The target is an HTH hxlR-type domain-containing protein from Lactobacillaceae: MIKKRGEKMSKAIKGCPIDQTIQAIAGKWKAVIIHVLLHTPVCRFSELQEKLPDCTRRMLALQLKKLTADGIVKKRVYATVPPKTEYSLTSRGKQLGPVIEGMQDWGKQG

The starting binder is a nanobody of 117 residues: EVQLVESGGGLVQPGRSLTLSCAASGSSFDDYIDGWYRQAPGKQRELVAAIYDGSTGYADSVKGRFTISRDNAKNSIYLQMNSLRPEDTALYYCARLDELDNDPEYWGQGTQVTVSS

The site spans target helices bearing Phe45, Arg57, Ala61 and Lys65, strands bearing Lys75, Val77, Thr85 and Tyr87, and a loop from Ala79 to Pro83. Both chains are numbered sequentially, without an antibody scheme. All structures and binding outcomes here are computed, and none has been measured. Each step changes one binder residue in the template, the best design so far.

## Step 1: L100I

Leu100, in the binder's CDR3 loop, rests against target Phe45 and Ala61. Is the L100I variant a poorer binder than the template?

Prediction: No, a better one, and it becomes the template. Ile100 keeps both contacts, reaches target Lys75 and hydrogen-bonds through its backbone to Tyr87. Target Arg57 trades a salt bridge with binder Asp98 for one with Asp103. Branching nearer the backbone may seat the loop more favorably.

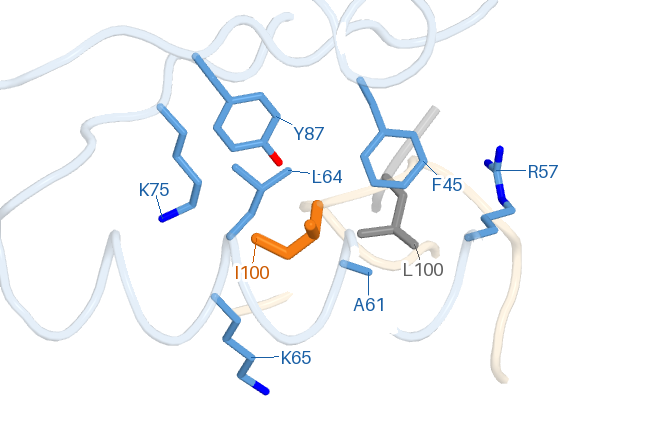
L100I, with the old side chain gray, the new one orange, and target residues including Phe45, Ala61, Lys75 and Tyr87 blue. The close-ups each come from a single predicted structure, whose polar contacts are dashed; only those that persist from model to model count as bonds in the text.

## Step 2: G57L

Gly57 in CDR2 shares a backbone-to-backbone hydrogen bond with target Ala79. Is G57L enhancing, neutral or detrimental for affinity?

Prediction: Strongly detrimental. The variant cannot be placed reliably on the target, so its contacts are unknown. Such a close backbone approach probably leaves no room for leucine.

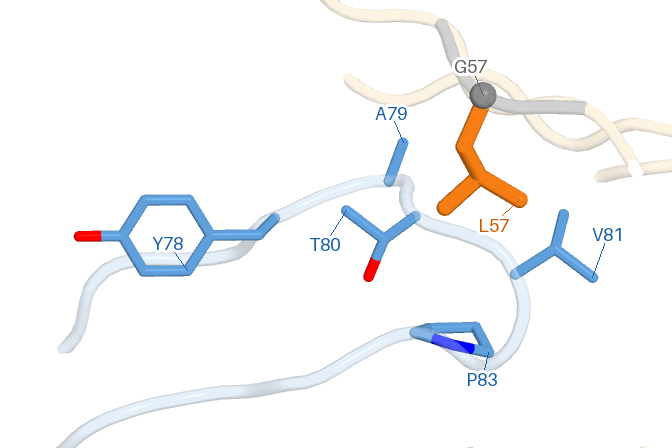
G57L laid onto the template's pose, near target Tyr78, Ala79 and Thr80.

## Step 3: D101T

Asp101 in CDR3 touches target Phe45 and Arg57, forming a salt bridge and a backbone hydrogen bond with the arginine. With D101T, does the binder hold on any differently?

Prediction: Yes, it holds on better, and the change is kept. Thr101 retains only the Phe45 contact, and binder Ile100 leaves target Lys75. These losses do not explain the gain, though a small neutral residue may suit the aromatic neighbor better than a charge.

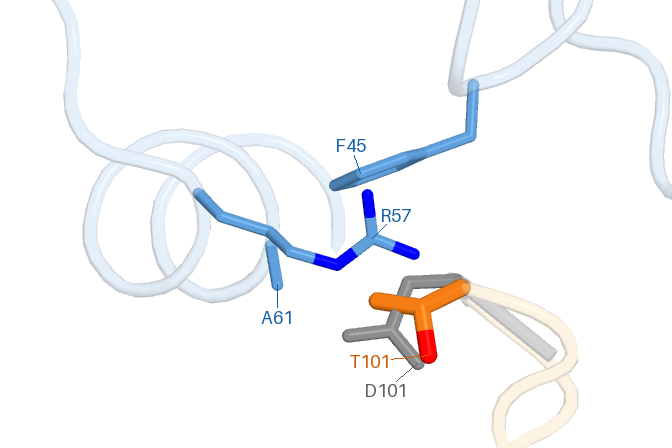
D101T beside target Phe45, Arg57 and Ala61.

## Step 4: D103L

Asp103 in CDR3 forms a salt bridge with target Arg57. For binding, is D103L an improvement or a regression?

Prediction: A regression. Leu103 lies against the arginine but cannot pair with its charge, which is the likely cost.

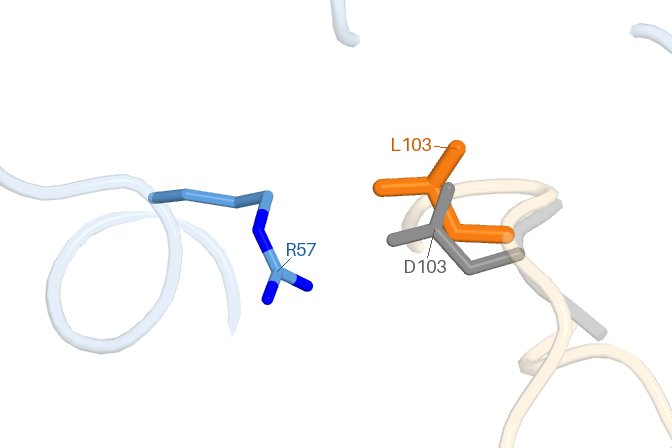
D103L beside target Arg57.

## Step 5: N102Y

Asn102 in CDR3 touches target Pro83 and Lys84 and hydrogen-bonds to the backbone and side chain of Thr85. Is the N102Y variant going to bind worse?

Prediction: Yes, worse. Tyr102 preserves those interactions and others appear nearby, but binder Leu97 leaves target Pro83 and Ile100 loses its bond to target Tyr87. The ring seems to displace the rest of CDR3.

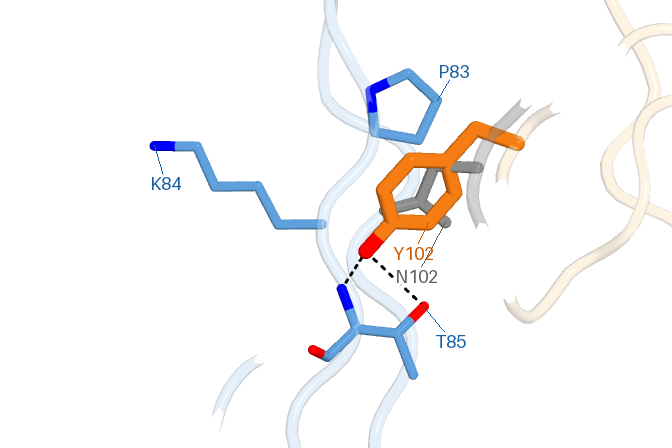
N102Y with target Pro83, Lys84 and Thr85.

## Step 6: N102G

N102G removes the same asparagine side chain from beside target Pro83, Lys84 and Thr85. Is this variant a poorer binder?

Prediction: No, an equivalent one, and the template stays. Gly102 makes no lasting contact, which suggests that the asparagine's hydrogen bonds bring little net benefit.

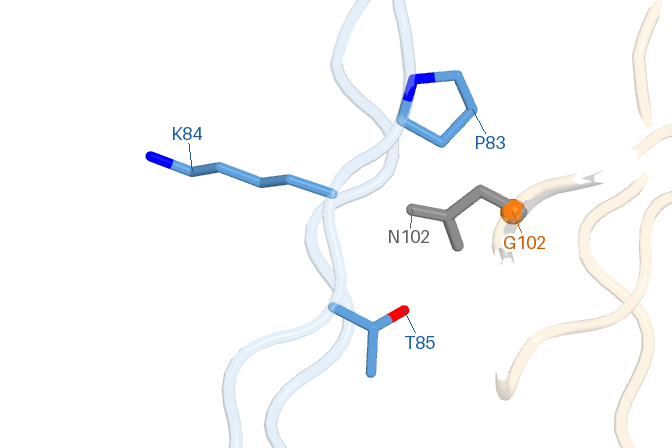
N102G with target Pro83, Lys84 and Thr85.

## Step 7: L97F

Leu97 in CDR3 sits against target Pro83. How should L97F be classed: enhancing, neutral or detrimental?

Prediction: Detrimental. Phe97 meets the same proline and nothing new, so the contacts leave the decline unexplained.

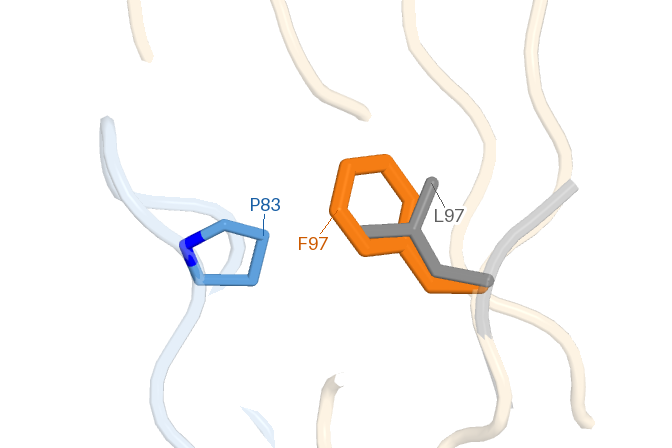
L97F beside target Pro83.

## Step 8: T101L

Thr101 in CDR3 touches target Phe45. If T101L is swapped in, does the binder's hold change?

Prediction: Yes, it weakens. Leu101 adds contacts with target Arg57 and Ala61, but binder Leu97 leaves target Pro83, and hydrogen bonds to target Tyr87 and the Thr85 backbone disappear. The larger side chain may lever CDR3 away from the strand.

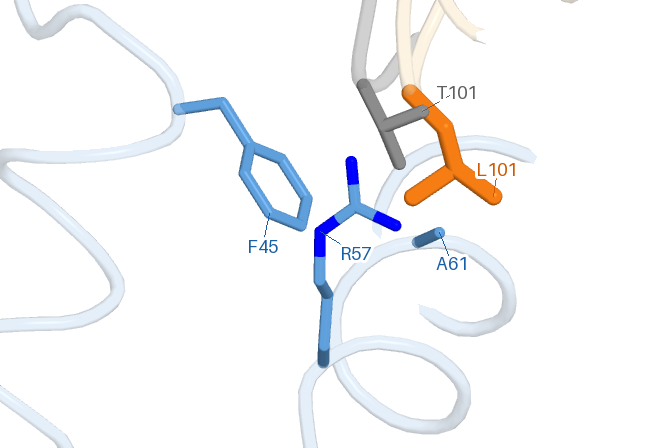
T101L among target Phe45, Arg57 and Ala61.

## Step 9: I33W

Ile33 in CDR1 lies against target Val77 and Pro83. Is I33W an improvement or a regression over the template?

Prediction: A regression. Trp33 also reaches target Tyr78 and Ala79, but binder Ala50 and Gly57 lose their contacts with Ala79, and Asn102 shifts a hydrogen bond from the backbone of target Thr85 to that of Pro83. The indole probably crowds CDR2 off the target loop.

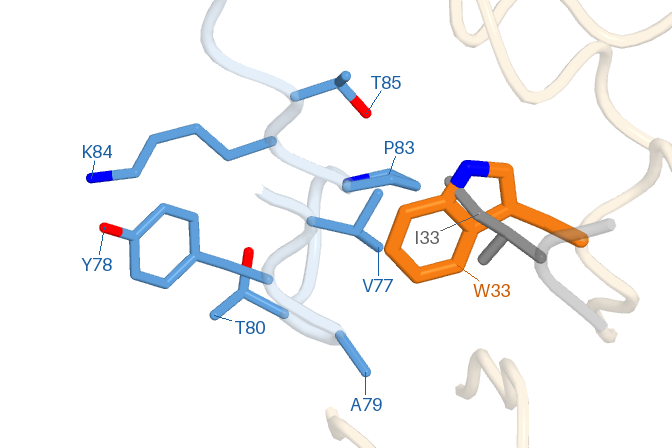
I33W near target Val77, Tyr78, Ala79 and Pro83.

## Step 10: D103Y

Binder Asp103 still pairs with target Arg57. Will the D103Y variant bind worse?

Prediction: Yes, worse. Tyr103 rests on the arginine without a salt bridge. As with leucine, packing appears to be a poor substitute for the negative charge.

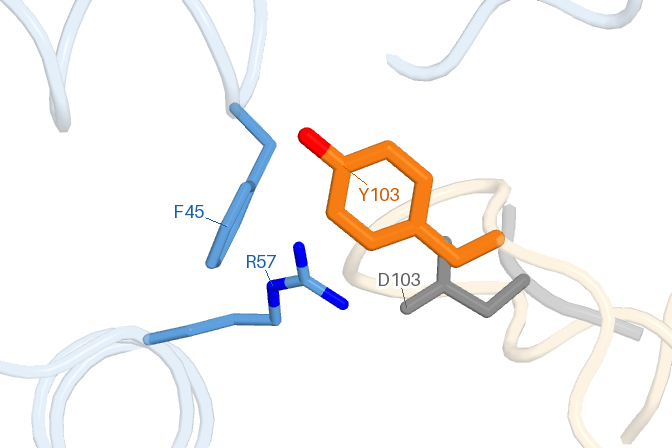
D103Y with target Phe45 and Arg57.

## Step 11: E99A

Glu99 in CDR3 lies along target Lys75, forms a salt bridge with it and hydrogen-bonds through its backbone to Thr85. Does E99A make a poorer binder?

Prediction: No, a better one, which becomes the template. Ala99 keeps the backbone bond, while binder Asp31 takes over target Lys75 and binder Asp30 pairs with target Lys65. Trimming the glutamate may let these CDR1 acids reach the lysines.

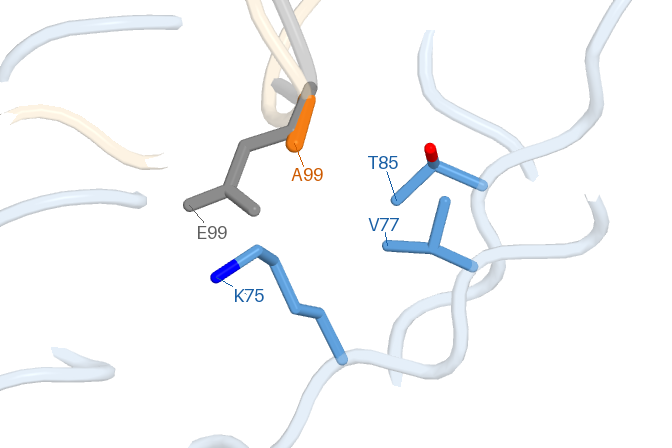
E99A near target Lys75, Val77 and Thr85.

## Step 12: S55E

Ser55 in CDR2 only grazes target Ala79. Is the effect of S55E enhancing, neutral or detrimental?

Prediction: Neutral, so serine stays. Glu55 contacts Ala79 and forms a salt bridge with target Arg76, perhaps gaining no more than it pays to shed water.

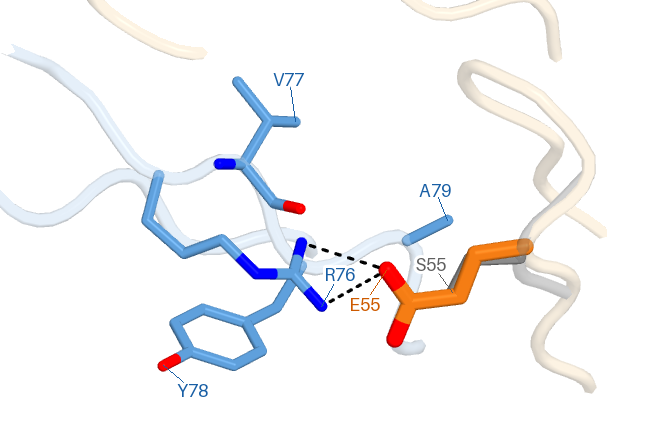
S55E near target Arg76 and Ala79.

## Step 13: S55T

S55T adds a methyl group to that serine on the fringe of target Ala79. Does the binder hold on any differently?

Prediction: Not really, and the template stands. Thr55 makes equally faint contact, so the methyl probably has little to press against.

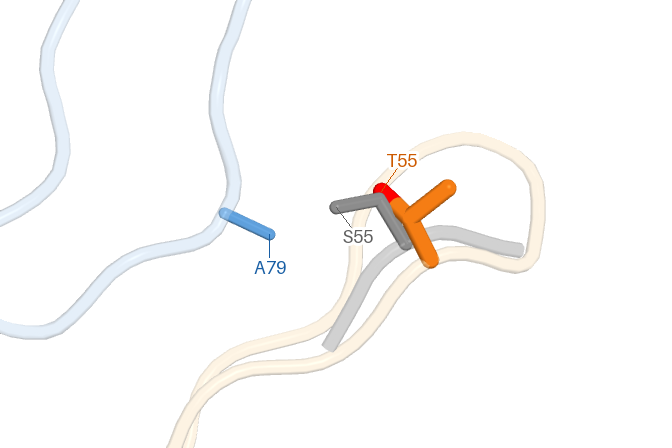
S55T beside target Ala79.

## Step 14: S55Y

S55Y puts an aromatic ring where Ser55 brushes target Ala79. Is that an improvement or a regression?

Prediction: Neither; it performs on par and is not kept. Tyr55 hardly engages the target, and binder Asp31 loses its packing against target Lys75. This position seems too peripheral to matter much.

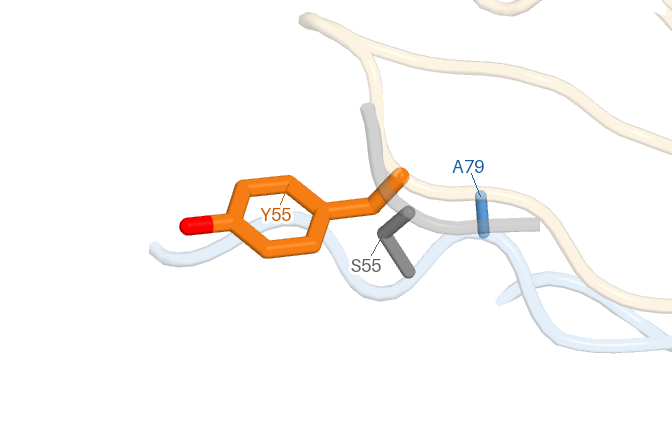
S55Y beside target Ala79.

## Step 15: I100H

Ile100 in CDR3 now touches target Phe45, Ala61 and Lys65, with its backbone bonded to Tyr87. Is the I100H variant going to bind worse?

Prediction: No, about equally, and the template is unchanged. His100 lies against target Leu64, Lys65 and Lys75 and adds a hydrogen bond to Tyr87. Leaving Phe45 and Ala61, or partly burying a polar ring, may cancel those gains.

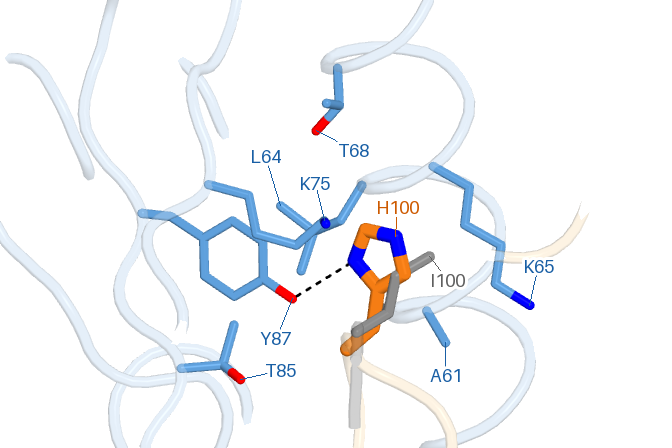
I100H among target Leu64, Lys65, Lys75 and Tyr87.

## Step 16: N102F

Binder Asn102 touches target Pro83 and hydrogen-bonds to Thr85. Is the N102F variant a poorer binder than the template?

Prediction: Yes, far poorer. Phe102 lies along target Pro83, Lys84 and Thr85 without hydrogen bonds, and binder Ile100 again loses its bond to target Tyr87. Since glycine is tolerated, bulk is the likely problem, perhaps softened in tyrosine by the bonds it retains.

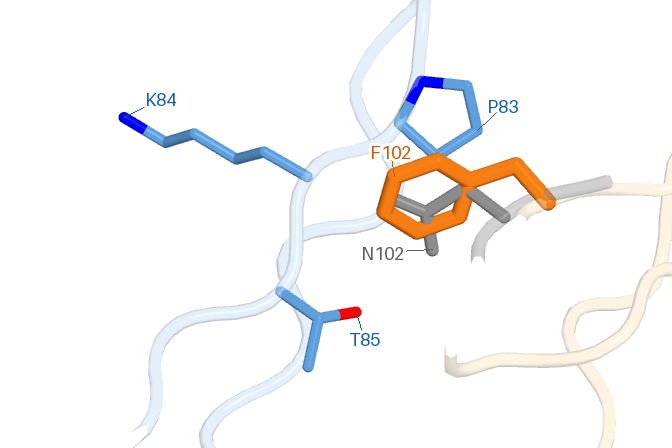
N102F with target Pro83, Lys84 and Thr85.

## Step 17: I100F

I100F replaces the CDR3 isoleucine that meets target Phe45, Ala61 and Lys65. Is its effect on affinity enhancing, neutral or detrimental?

Prediction: Enhancing, and the change is kept. Phe100 settles among target Leu64, Lys65, Thr68, Lys75 and Tyr87 with its backbone bond intact. Binder Asp98 replaces Asp30 as the partner of target Lys65. A nonpolar ring probably suits this pocket, lined partly by the lysines' hydrocarbon stems, better than histidine does.

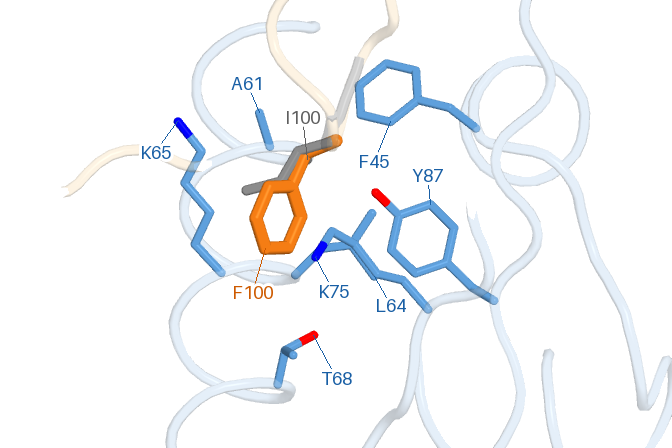
I100F among target Leu64, Lys65, Thr68, Lys75 and Tyr87.

## Step 18: Y58M

Tyr58 in CDR2 skims target Val81. With Y58M swapped in, does the hold differ?

Prediction: Not really; it is much as before, and tyrosine stays. Met58 is just as marginal, suggesting that neither side chain contributes much.

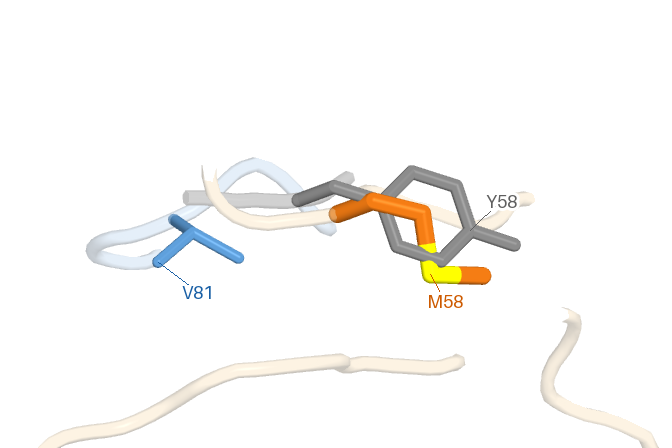
Y58M beside target Val81.

## Step 19: A50L

Ala50 in CDR2 rests on target Ala79. In terms of binding, is A50L an improvement or a regression?

Prediction: Neither, so alanine stays. Leu50 also reaches target Pro83, but binder Ile33 and Leu47 lose touch with that proline, in what looks like an even trade.

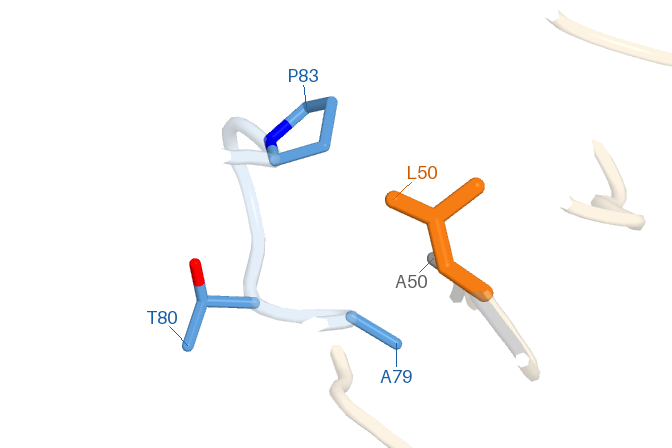
A50L near target Ala79, Thr80 and Pro83.

## What the target wants

The best design carries E99A, D101T and Phe100, reached through L100I and then I100F. It is predicted to bind far better than the start, with a confidently modelled interface.

Its sequence is: EVQLVESGGGLVQPGRSLTLSCAASGSSFDDYIDGWYRQAPGKQRELVAAIYDGSTGYADSVKGRFTISRDNAKNSIYLQMNSLRPEDTALYYCARLDAFTNDPEYWGQGTQVTVSS

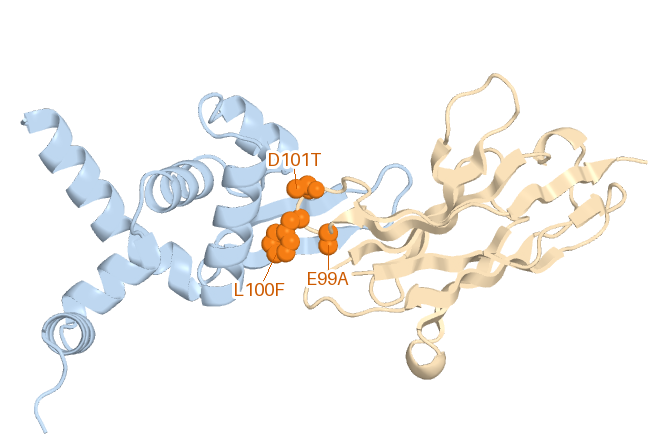
The final complex, with the target pale blue, the binder pale orange and side chains that differ from the start as orange spheres.

The predictions favor an interface led by the binder's CDR3, with a nonpolar aromatic ring at position 100 between the target's helix and strands. They favor small neighbors for it, alanine at 99 and threonine at 101, and a compact residue such as asparagine or glycine at 102. An acid is preferred at 103, facing target Arg57. Binder Asp31 and Asp98 pair with target Lys75 and Lys65 in the model, though neither is tested directly.

Around target Val77 to Pro83, the predictions favor keeping binder Ile33, Leu97 and especially Gly57, with its backbone bond to target Ala79. Binder positions 50, 55 and 58 tolerate the changes tried without benefit. The changes to avoid are aromatic bulk at 33, 97 or 102, leucine at 57 or 101, and loss of the charge at 103. Extra contacts tend not to help predicted binding when they come at the expense of backbone hydrogen bonds elsewhere.